Mutating a minibinder against a GGDEF domain protein

The target is a diguanylate cyclase (GGDEF) domain-containing protein from Erysipelotrichales.

Target sequence: MKKTASQLCLENCCLAIGDIDDFKRINDTYGHLCGDAILKQLAEHMRTRLDPAIFICRWGGEEFVFLFHDIREQDALQQLQDFCHWMNHTEFQYGEQNIPVTMTFGICCHQRLSLDELINKADQLLYQGKQKGKHTVVSG

Starting binder sequence: DRIIEEVKEFLLTVDSPTKEERRIVLRIMVLFFIVNSAKSKEEREEIIEQIKKLFVRLRERIRRRSQ

This is the structural model for those sequences.
């Protein structure tokens, strides 16, 4: 444990970054209290709908990081695709409003990459998903 | 373990972490990964102690920027 976390190479893991699509528009349309409520609901859905072994953390104002431990790439990808699909067919509630909210994800399962390298790669894949139409999972 | 769950819950609630806070979160993520592979109770406890120290550091940095 003497190396920094960013310098350790993690075997048999996948890292994903997810970002809420058009979150600025949601805040501009419904107000920041609504945006905050969406973030809370989304975090709860992640906690209840995804495998509890997945480490999940808030990475930014609208970004989340997912670390899948000791898992096959296909299985990690499937879990995120299922979650993304569920979001694409679900609306979030705030007061009497029903608000469609989607996310885009980038996921990287390369062996022997450091955590920093996995994050950078997942971020690049996320950007590709945003450019290709959003509300999708991009793997590489 | 209760401390592990407490840290996980806190990390889901952190609003807009700074670059330095993200570095601390990365270290905690690695320790969570490693704690699952610990082969002895002593090794596991040592890893958990490191998580606790980082968690305290993370909360202090967030507290300072919230003023």
């Amino acid at each position: 444990m003497k190396k920094t976390a960013s310098q350790l190479c993690l075997e048999n893991c996948c890292l994903a970054i997810g970002d809420i699509d058009d979150f600025k528009r949601i805040n501009d349309t419904y107000g920041h209290l609504c945006g905050d409520a969406i973030l809370k609901q989304l975090a709860e859905h992640m906690r209840t709908r995804l495998d509890p072994a997945i480490f999940i953390c808030r990475w930014g104002g609208e970004e989340f990081v997912f670390l899948f431990h000791d898992i096959r790439e296909q299985d990690a990808l499937q879990q995120l695709q299922d979650f993304c699909h569920w979001m694409n067919h679900t609306e979030f509630q705030y007061g009497e409003q029903n608000i469609p909210v989607t996310m885009t994800f980038g996921i990287c399962c390369h062996q022997r990459l450091s955590l920093d390298e996995l994050i950078n790669k997942a971020d690049q894949l996320l950007y590709q998903g945003k450019q290709k139409g959003k509300h999708t999972v991009v793997s590489g | 373990d209760r401390i592990i769950e407490e840290v996980k819950e806190f990390l889901l609630t952190v609003d807009s972490p700074t670059k330095e806070e993200r570095r601390i979160v990365l270290r905690i993520m690695v320790l969570f990964f490693i704690v699952n592979s610990a082969k002895s109770k002593e090794e596991r406890e040592e890893i958990i102690e490191q998580i606790k120290k980082l968690f305290v550091r993370l909360r202090e940095r967030i507290r300072r920027r919230s003023q």

All structures and effects on binding described here are computed predictions, not laboratory measurements.

The first design carries K8D, and its predicted effect on binding is unfavorable. In the binder's first helix, K8 rests against target F55. Aspartate shortens the side chain and reverses its charge, which may spoil that contact, but the mutant cannot be placed reliably. The starting binder remains the template, the best design so far, on which new mutations are made.

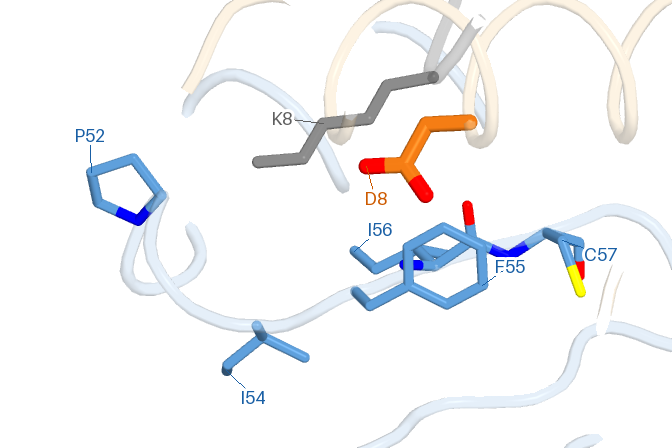
K8D laid onto the earlier pose, with the old side chain gray, the new one orange and target residues, including F55, blue. Throughout, dashed lines are the polar contacts of just the one model drawn; the text goes by what most predictions agree on, which may be fewer bonds.

When R22W and N36K are introduced into the second helix, predicted binding declines. Binder R22 lies against target W59 and hydrogen-bonds to its backbone, while binder N36 meets target H69. With no dependable pose, neither mutation can be singled out, and both are dropped.

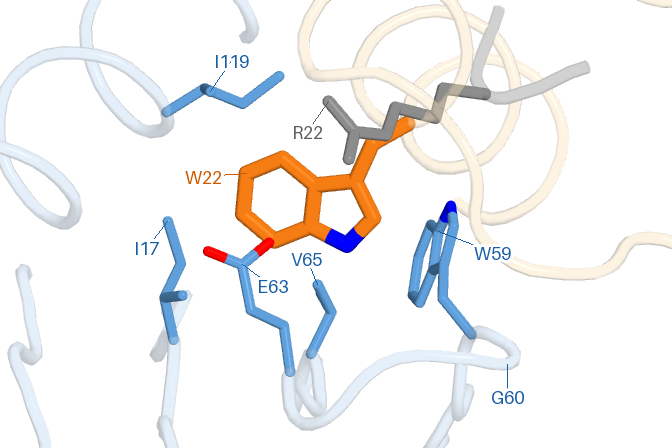
R22W near target W59, G60 and E63.

For E9Y, the modelled consequence is a gain in complex formation. E9, in the first helix, only grazes target R47, and the tyrosine finds no stable partner, so local contacts do not explain the gain. Elsewhere, binder S16 gains a hydrogen bond to the target G61 backbone, and binder P17 leaves target G60. Y9 joins the template.

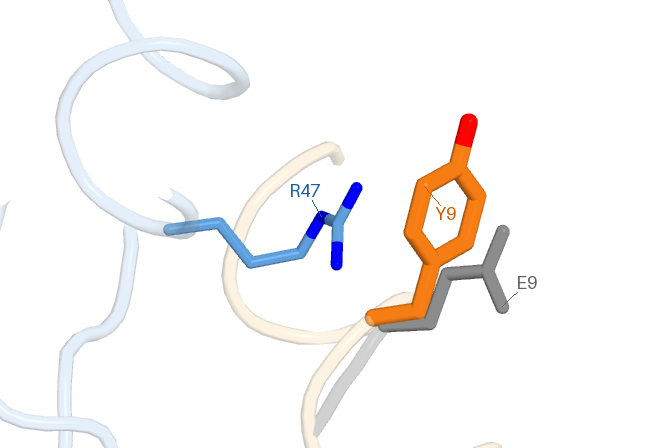
E9Y beside target R47.

D15E with R22F greatly weakens predicted affinity. In the template, loop residue D15 forms a salt bridge with target R58. Glutamate keeps the charge but lengthens the reach, and phenylalanine cannot supply arginine's hydrogen bond to target W59. Either could matter, but the pose is uncertain. Neither is kept.

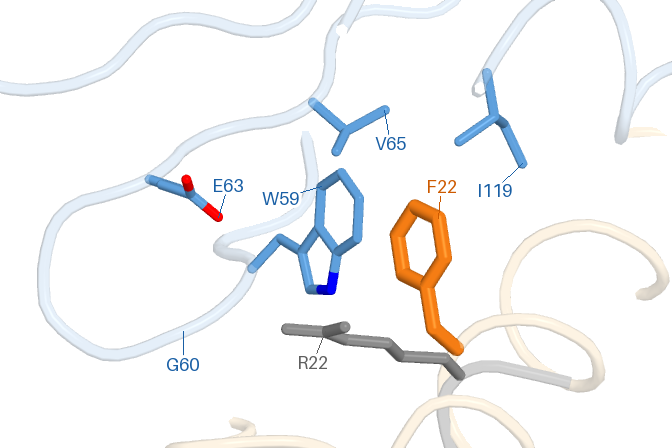
R22F with target W59, G60 and V65.

According to the structural model, V25A decreases binding. V25, in the second helix, sits against target C57 and W59, whereas alanine scarcely reaches C57. The smaller side chain probably leaves this hydrophobic patch underfilled, and the template keeps valine.

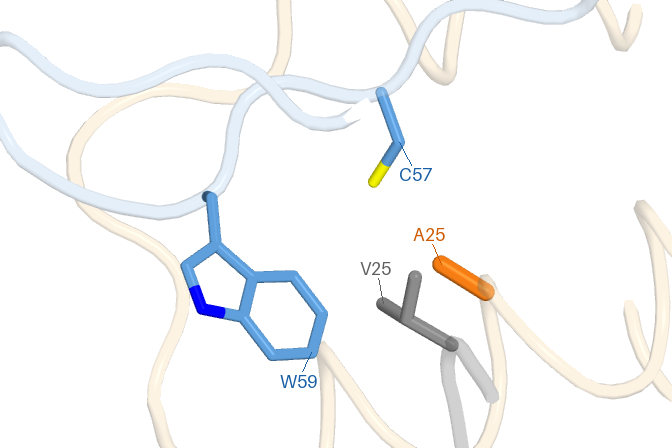
V25A beside target C57 and W59.

The next design combines V25I and F32Y, and the prediction is favorable. Isoleucine retains the contacts with target C57 and W59 while adding a carbon. Tyrosine, further along the second helix, keeps a ring against target F55 and adds a hydrogen bond to the target A53 backbone. Binder I28 now meets F55 too. Fuller packing and the new bond may both help, and both mutations carry forward.

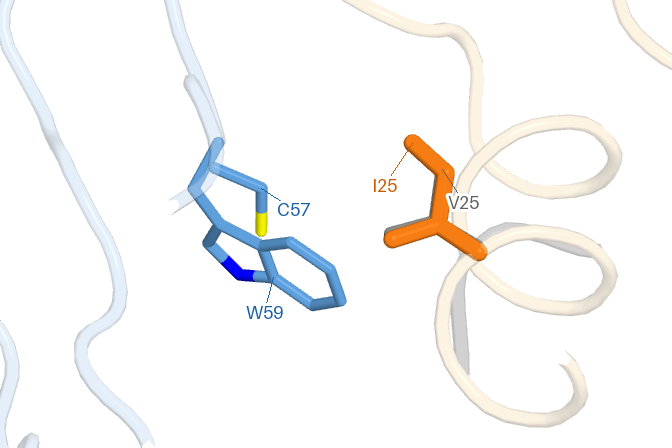
V25I beside target C57 and W59.

When D15L and F33R enter the template, predicted binding falls sharply. Leucine forfeits the salt bridge to target R58. Arginine, in the second helix, keeps target L10 and C13 and bonds to the E11 backbone, but loses H69. The missing salt bridge is a plausible cause, though not an isolated one. The pair is discarded.

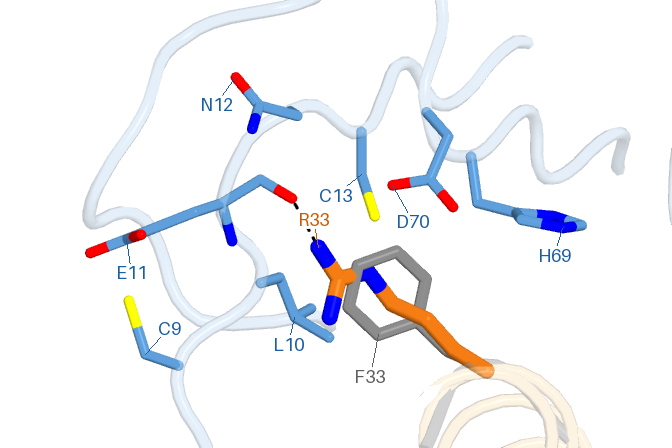
F33R among target L10, E11, C13 and H69.

P17W brings a large loss in modelled complex formation. The binder's loop proline nestles against target R58 and W59. Tryptophan might crowd them or alter the loop's shape, but no trustworthy pose is available to check. The template is unchanged.

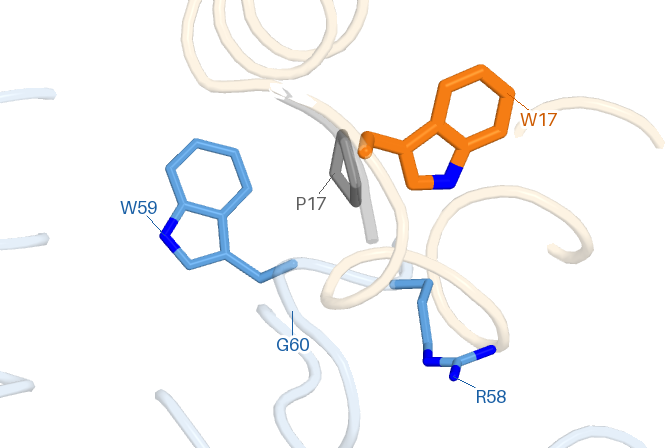
P17W laid onto the earlier pose, near target R58, W59 and G60.

L11A improves predicted affinity. Like leucine, this first-helix alanine touches target F55 and C57 and shares a backbone hydrogen bond with target R58. Binder V7 now reaches F55 as well, suggesting that a smaller side chain lets the helix settle more snugly. A11 is adopted.

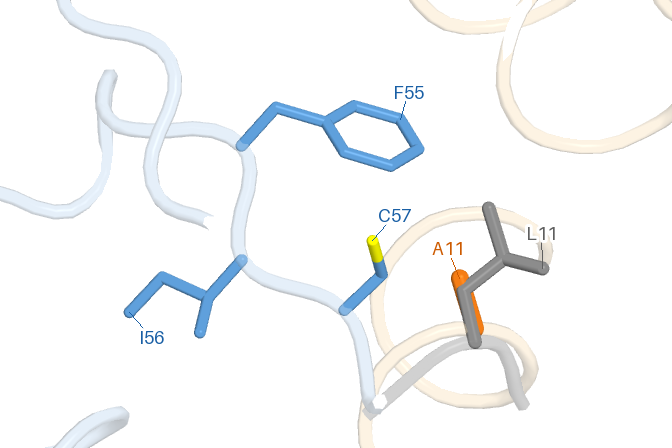
L11A against target F55, I56 and C57.

In the structural model, V14Q, D15W and I28L together decrease binding. In the loop, Q14 turns a marginal contact with target R58 into a backbone hydrogen bond, but W15 trades the R58 salt bridge for contact with target D36. Binder L28 largely loses target F55. The losses appear to outweigh the gains, and all three are dropped.

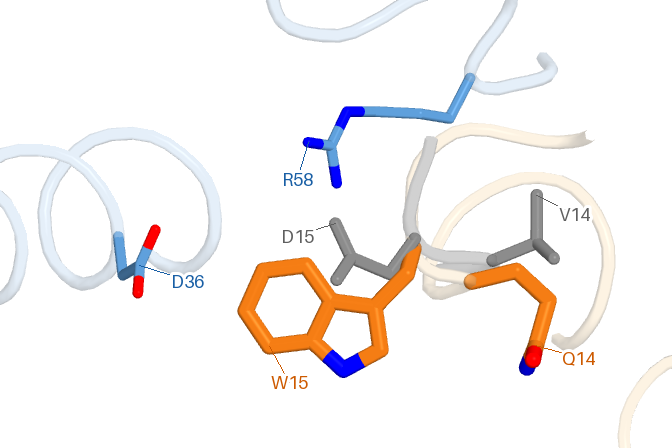
D15W and V14Q with target D36 and R58.

A11F and M29Y are evaluated together, and the computed verdict is strongly unfavorable. Binder A11 lies on target F55 and C57, and M29, in the second helix, on target F55, V65 and L67. Aromatic rings may be too bulky here, though no convincing pose emerges. The template stands.

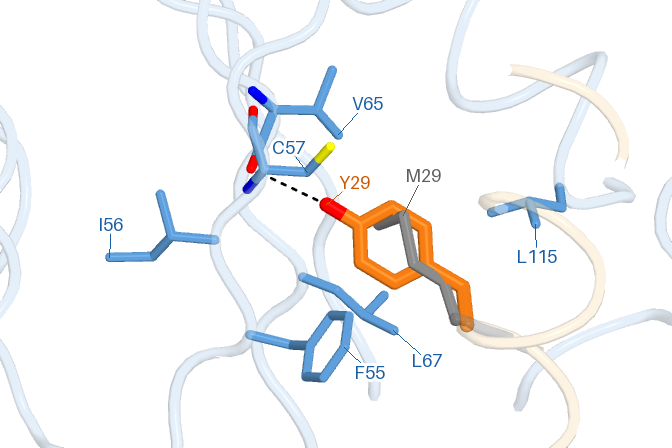
M29Y among target F55, C57, V65 and L67.

With V7E and F33Y introduced, predicted binding declines steeply. Glutamate gives up valine's contact with target F55, which binder A11 also loses. Tyrosine keeps target L10 and C13 and bonds to the E11 backbone but leaves H69, much as arginine did. Either disturbance could be costly, and neither mutation is retained.

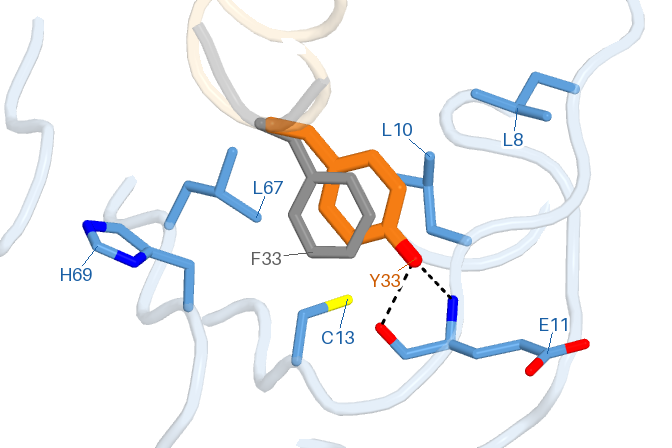
F33Y with target L10, E11, C13 and H69.

For A11G with L26I, the expected consequence is a large loss of binding. Glycine removes the methyl group facing target F55 and C57 and tends to loosen helices. Isoleucine changes the branching where the second helix meets target L115. Without a reliable pose the cause stays open, and the design is set aside.

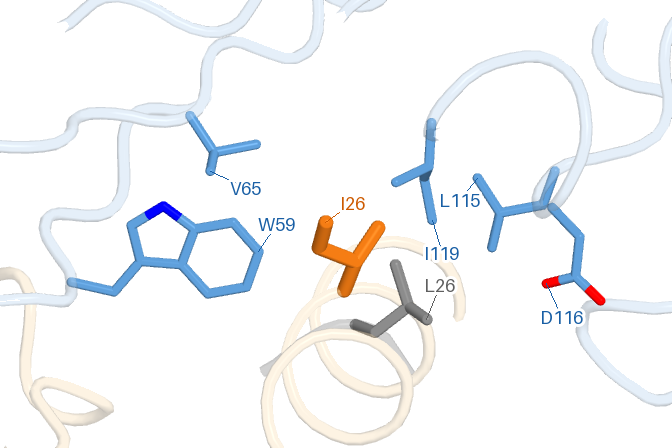
L26I near target W59, L115 and I119.

F33L with S37R strengthens predicted affinity. Leucine keeps target H69 and exchanges L10 and C13 for C9 and L67. One helical turn along, where serine had no lasting contact, R37 forms a salt bridge with target D70 and a hydrogen bond to the target E11 backbone. This polar anchor plausibly complements the hydrophobic packing beside it. Both join the template.

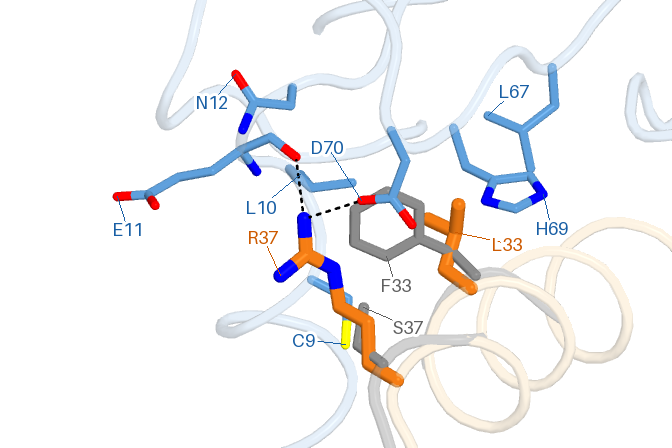
F33L and S37R with target C9, E11, L67, H69 and D70.

According to the model, S16A, P17K and R22K jointly increase binding. K17 loses proline's contacts, and K22 still lies on target W59 but without arginine's hydrogen bond. In return, A16 forms backbone hydrogen bonds with target R58 and G60, which serine only brushed. Binder L12 and D15 also gain bonds to the backbones of target I56 and G60, respectively. The loop seems to fit more closely, and all three carry forward.

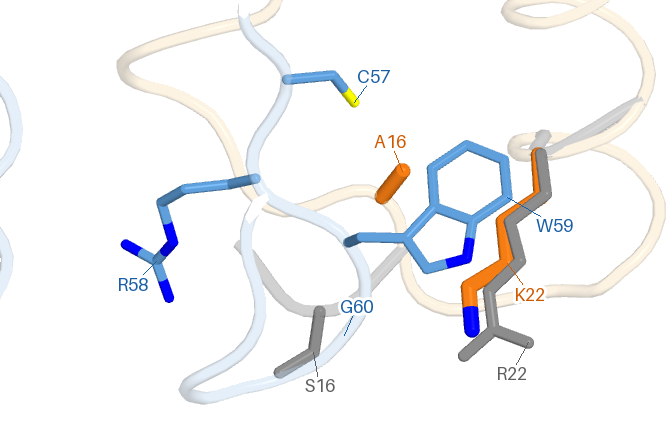
S16A and R22K near target R58, W59 and G60, with the old binder laid onto the new pose.

The next design carries K8L, Y9D and V30Y, and the prediction is about neutral. L8 keeps target F55 but loses lysine's hydrogen bond to the target P52 backbone. D9 replaces packing against target R47 with a salt bridge, and position 30 switches from target L115 to A5. These trades may cancel, and the template stays.

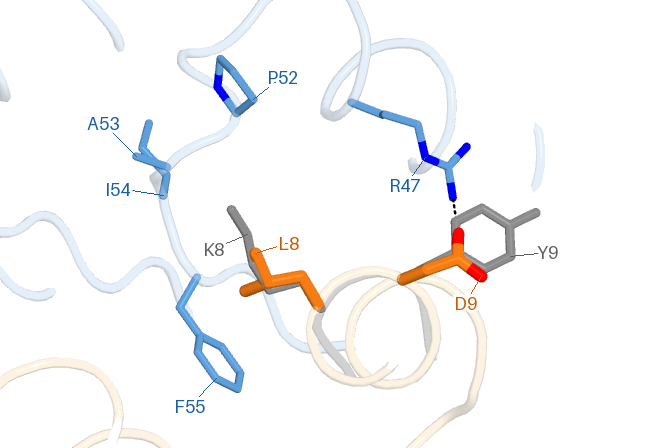
K8L and Y9D with target R47, P52 and F55.

When K8W and I34M are introduced, predicted binding drops markedly. Tryptophan keeps the bond to target P52 but leaves F55 for M46, R47 and I56, while second-helix position 34 moves from target C9 to L8. Binder Y9, A11 and L12 lose interactions with target R47, F55 and I56, respectively, hinting that the large ring displaces the first helix. Both mutations are dropped.

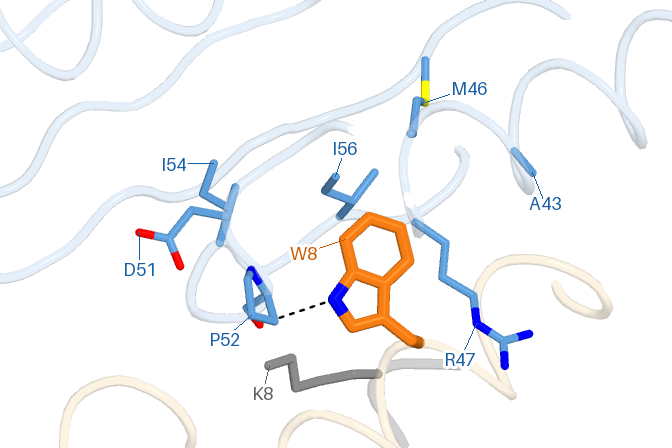
K8W among target M46, R47, P52 and I56.

I34A makes essentially no difference to modelled complex formation. Alanine gives up most of isoleucine's contact with target C9, but binder R37 now touches that residue and bonds to its backbone, perhaps compensating. The template keeps I34.

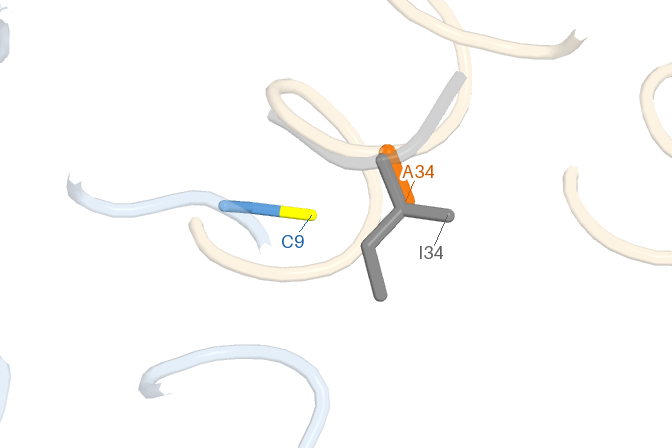
I34A beside target C9.

L26K with L33V improves predicted affinity. Lysine's hydrocarbon stem preserves leucine's contacts with target W59, L115 and I119, while its charged tip adds a salt bridge to target D116. Valine keeps target C13, L67 and H69 but releases C9 and L10. The salt bridge is a likely contributor, although the mutations are not tested separately. Both are kept.

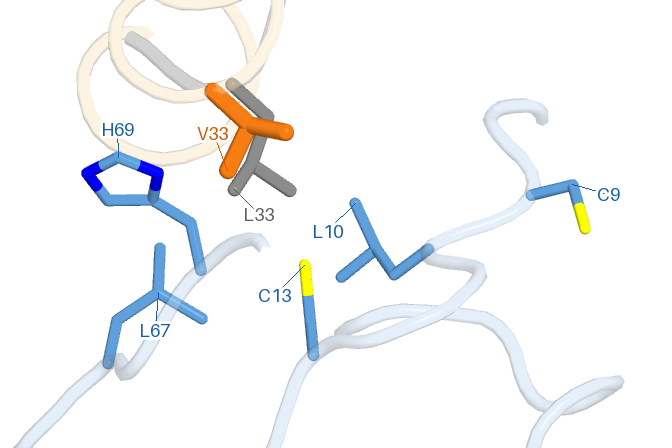
L33V with target C9, L10, C13, L67 and H69.

This last design is the best overall, with a confidently modelled interface and far better predicted binding than the start. It carries E9Y, L11A, S16A, P17K, R22K, V25I, L26K, F32Y, F33V and S37R.

Final binder sequence: DRIIEEVKYFALTVDAKTKEEKRIIKRIMVLYVIVNRAKSKEEREEIIEQIKKLFVRLRERIRRRSQ

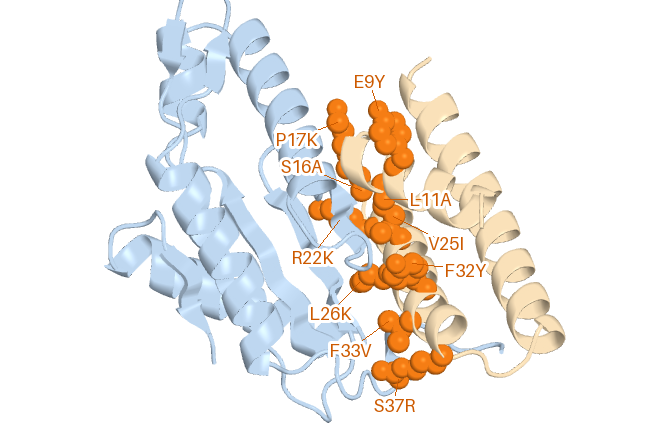
The final complex, with the target pale blue, the binder pale orange and side chains that differ from the start as orange spheres.

Against this target, the predictions favor a hydrophobic center with carefully sized side chains. Binder V7, A11, I25, I28, M29 and Y32 cover the surface around target F55, C57 and W59. Alanine does better than leucine at position 11, but worse than valine at 25. An aliphatic residue at binder position 33 suits target L67 and H69, and tyrosine is preferred to glutamate at 9, near target R47.

Around that center, the predictions favor backbone hydrogen bonds from binder A11, L12 and A16 to target I56, R58 and G60, plus bonds from binder K8 and Y32 to the backbones of target P52 and A53. They also favor matched charges: binder D15 with target R58, binder K26 with target D116, and binder R37 with target D70.

The predictions argue against aspartate at binder position 8 and tryptophan at 17. More tentatively, because these mutations came only in combinations, they also disfavor replacing D15, glutamate at 7, glycine at 11, arginine or tyrosine at 33, and aromatic bulk at 8, 11, 22 or 29.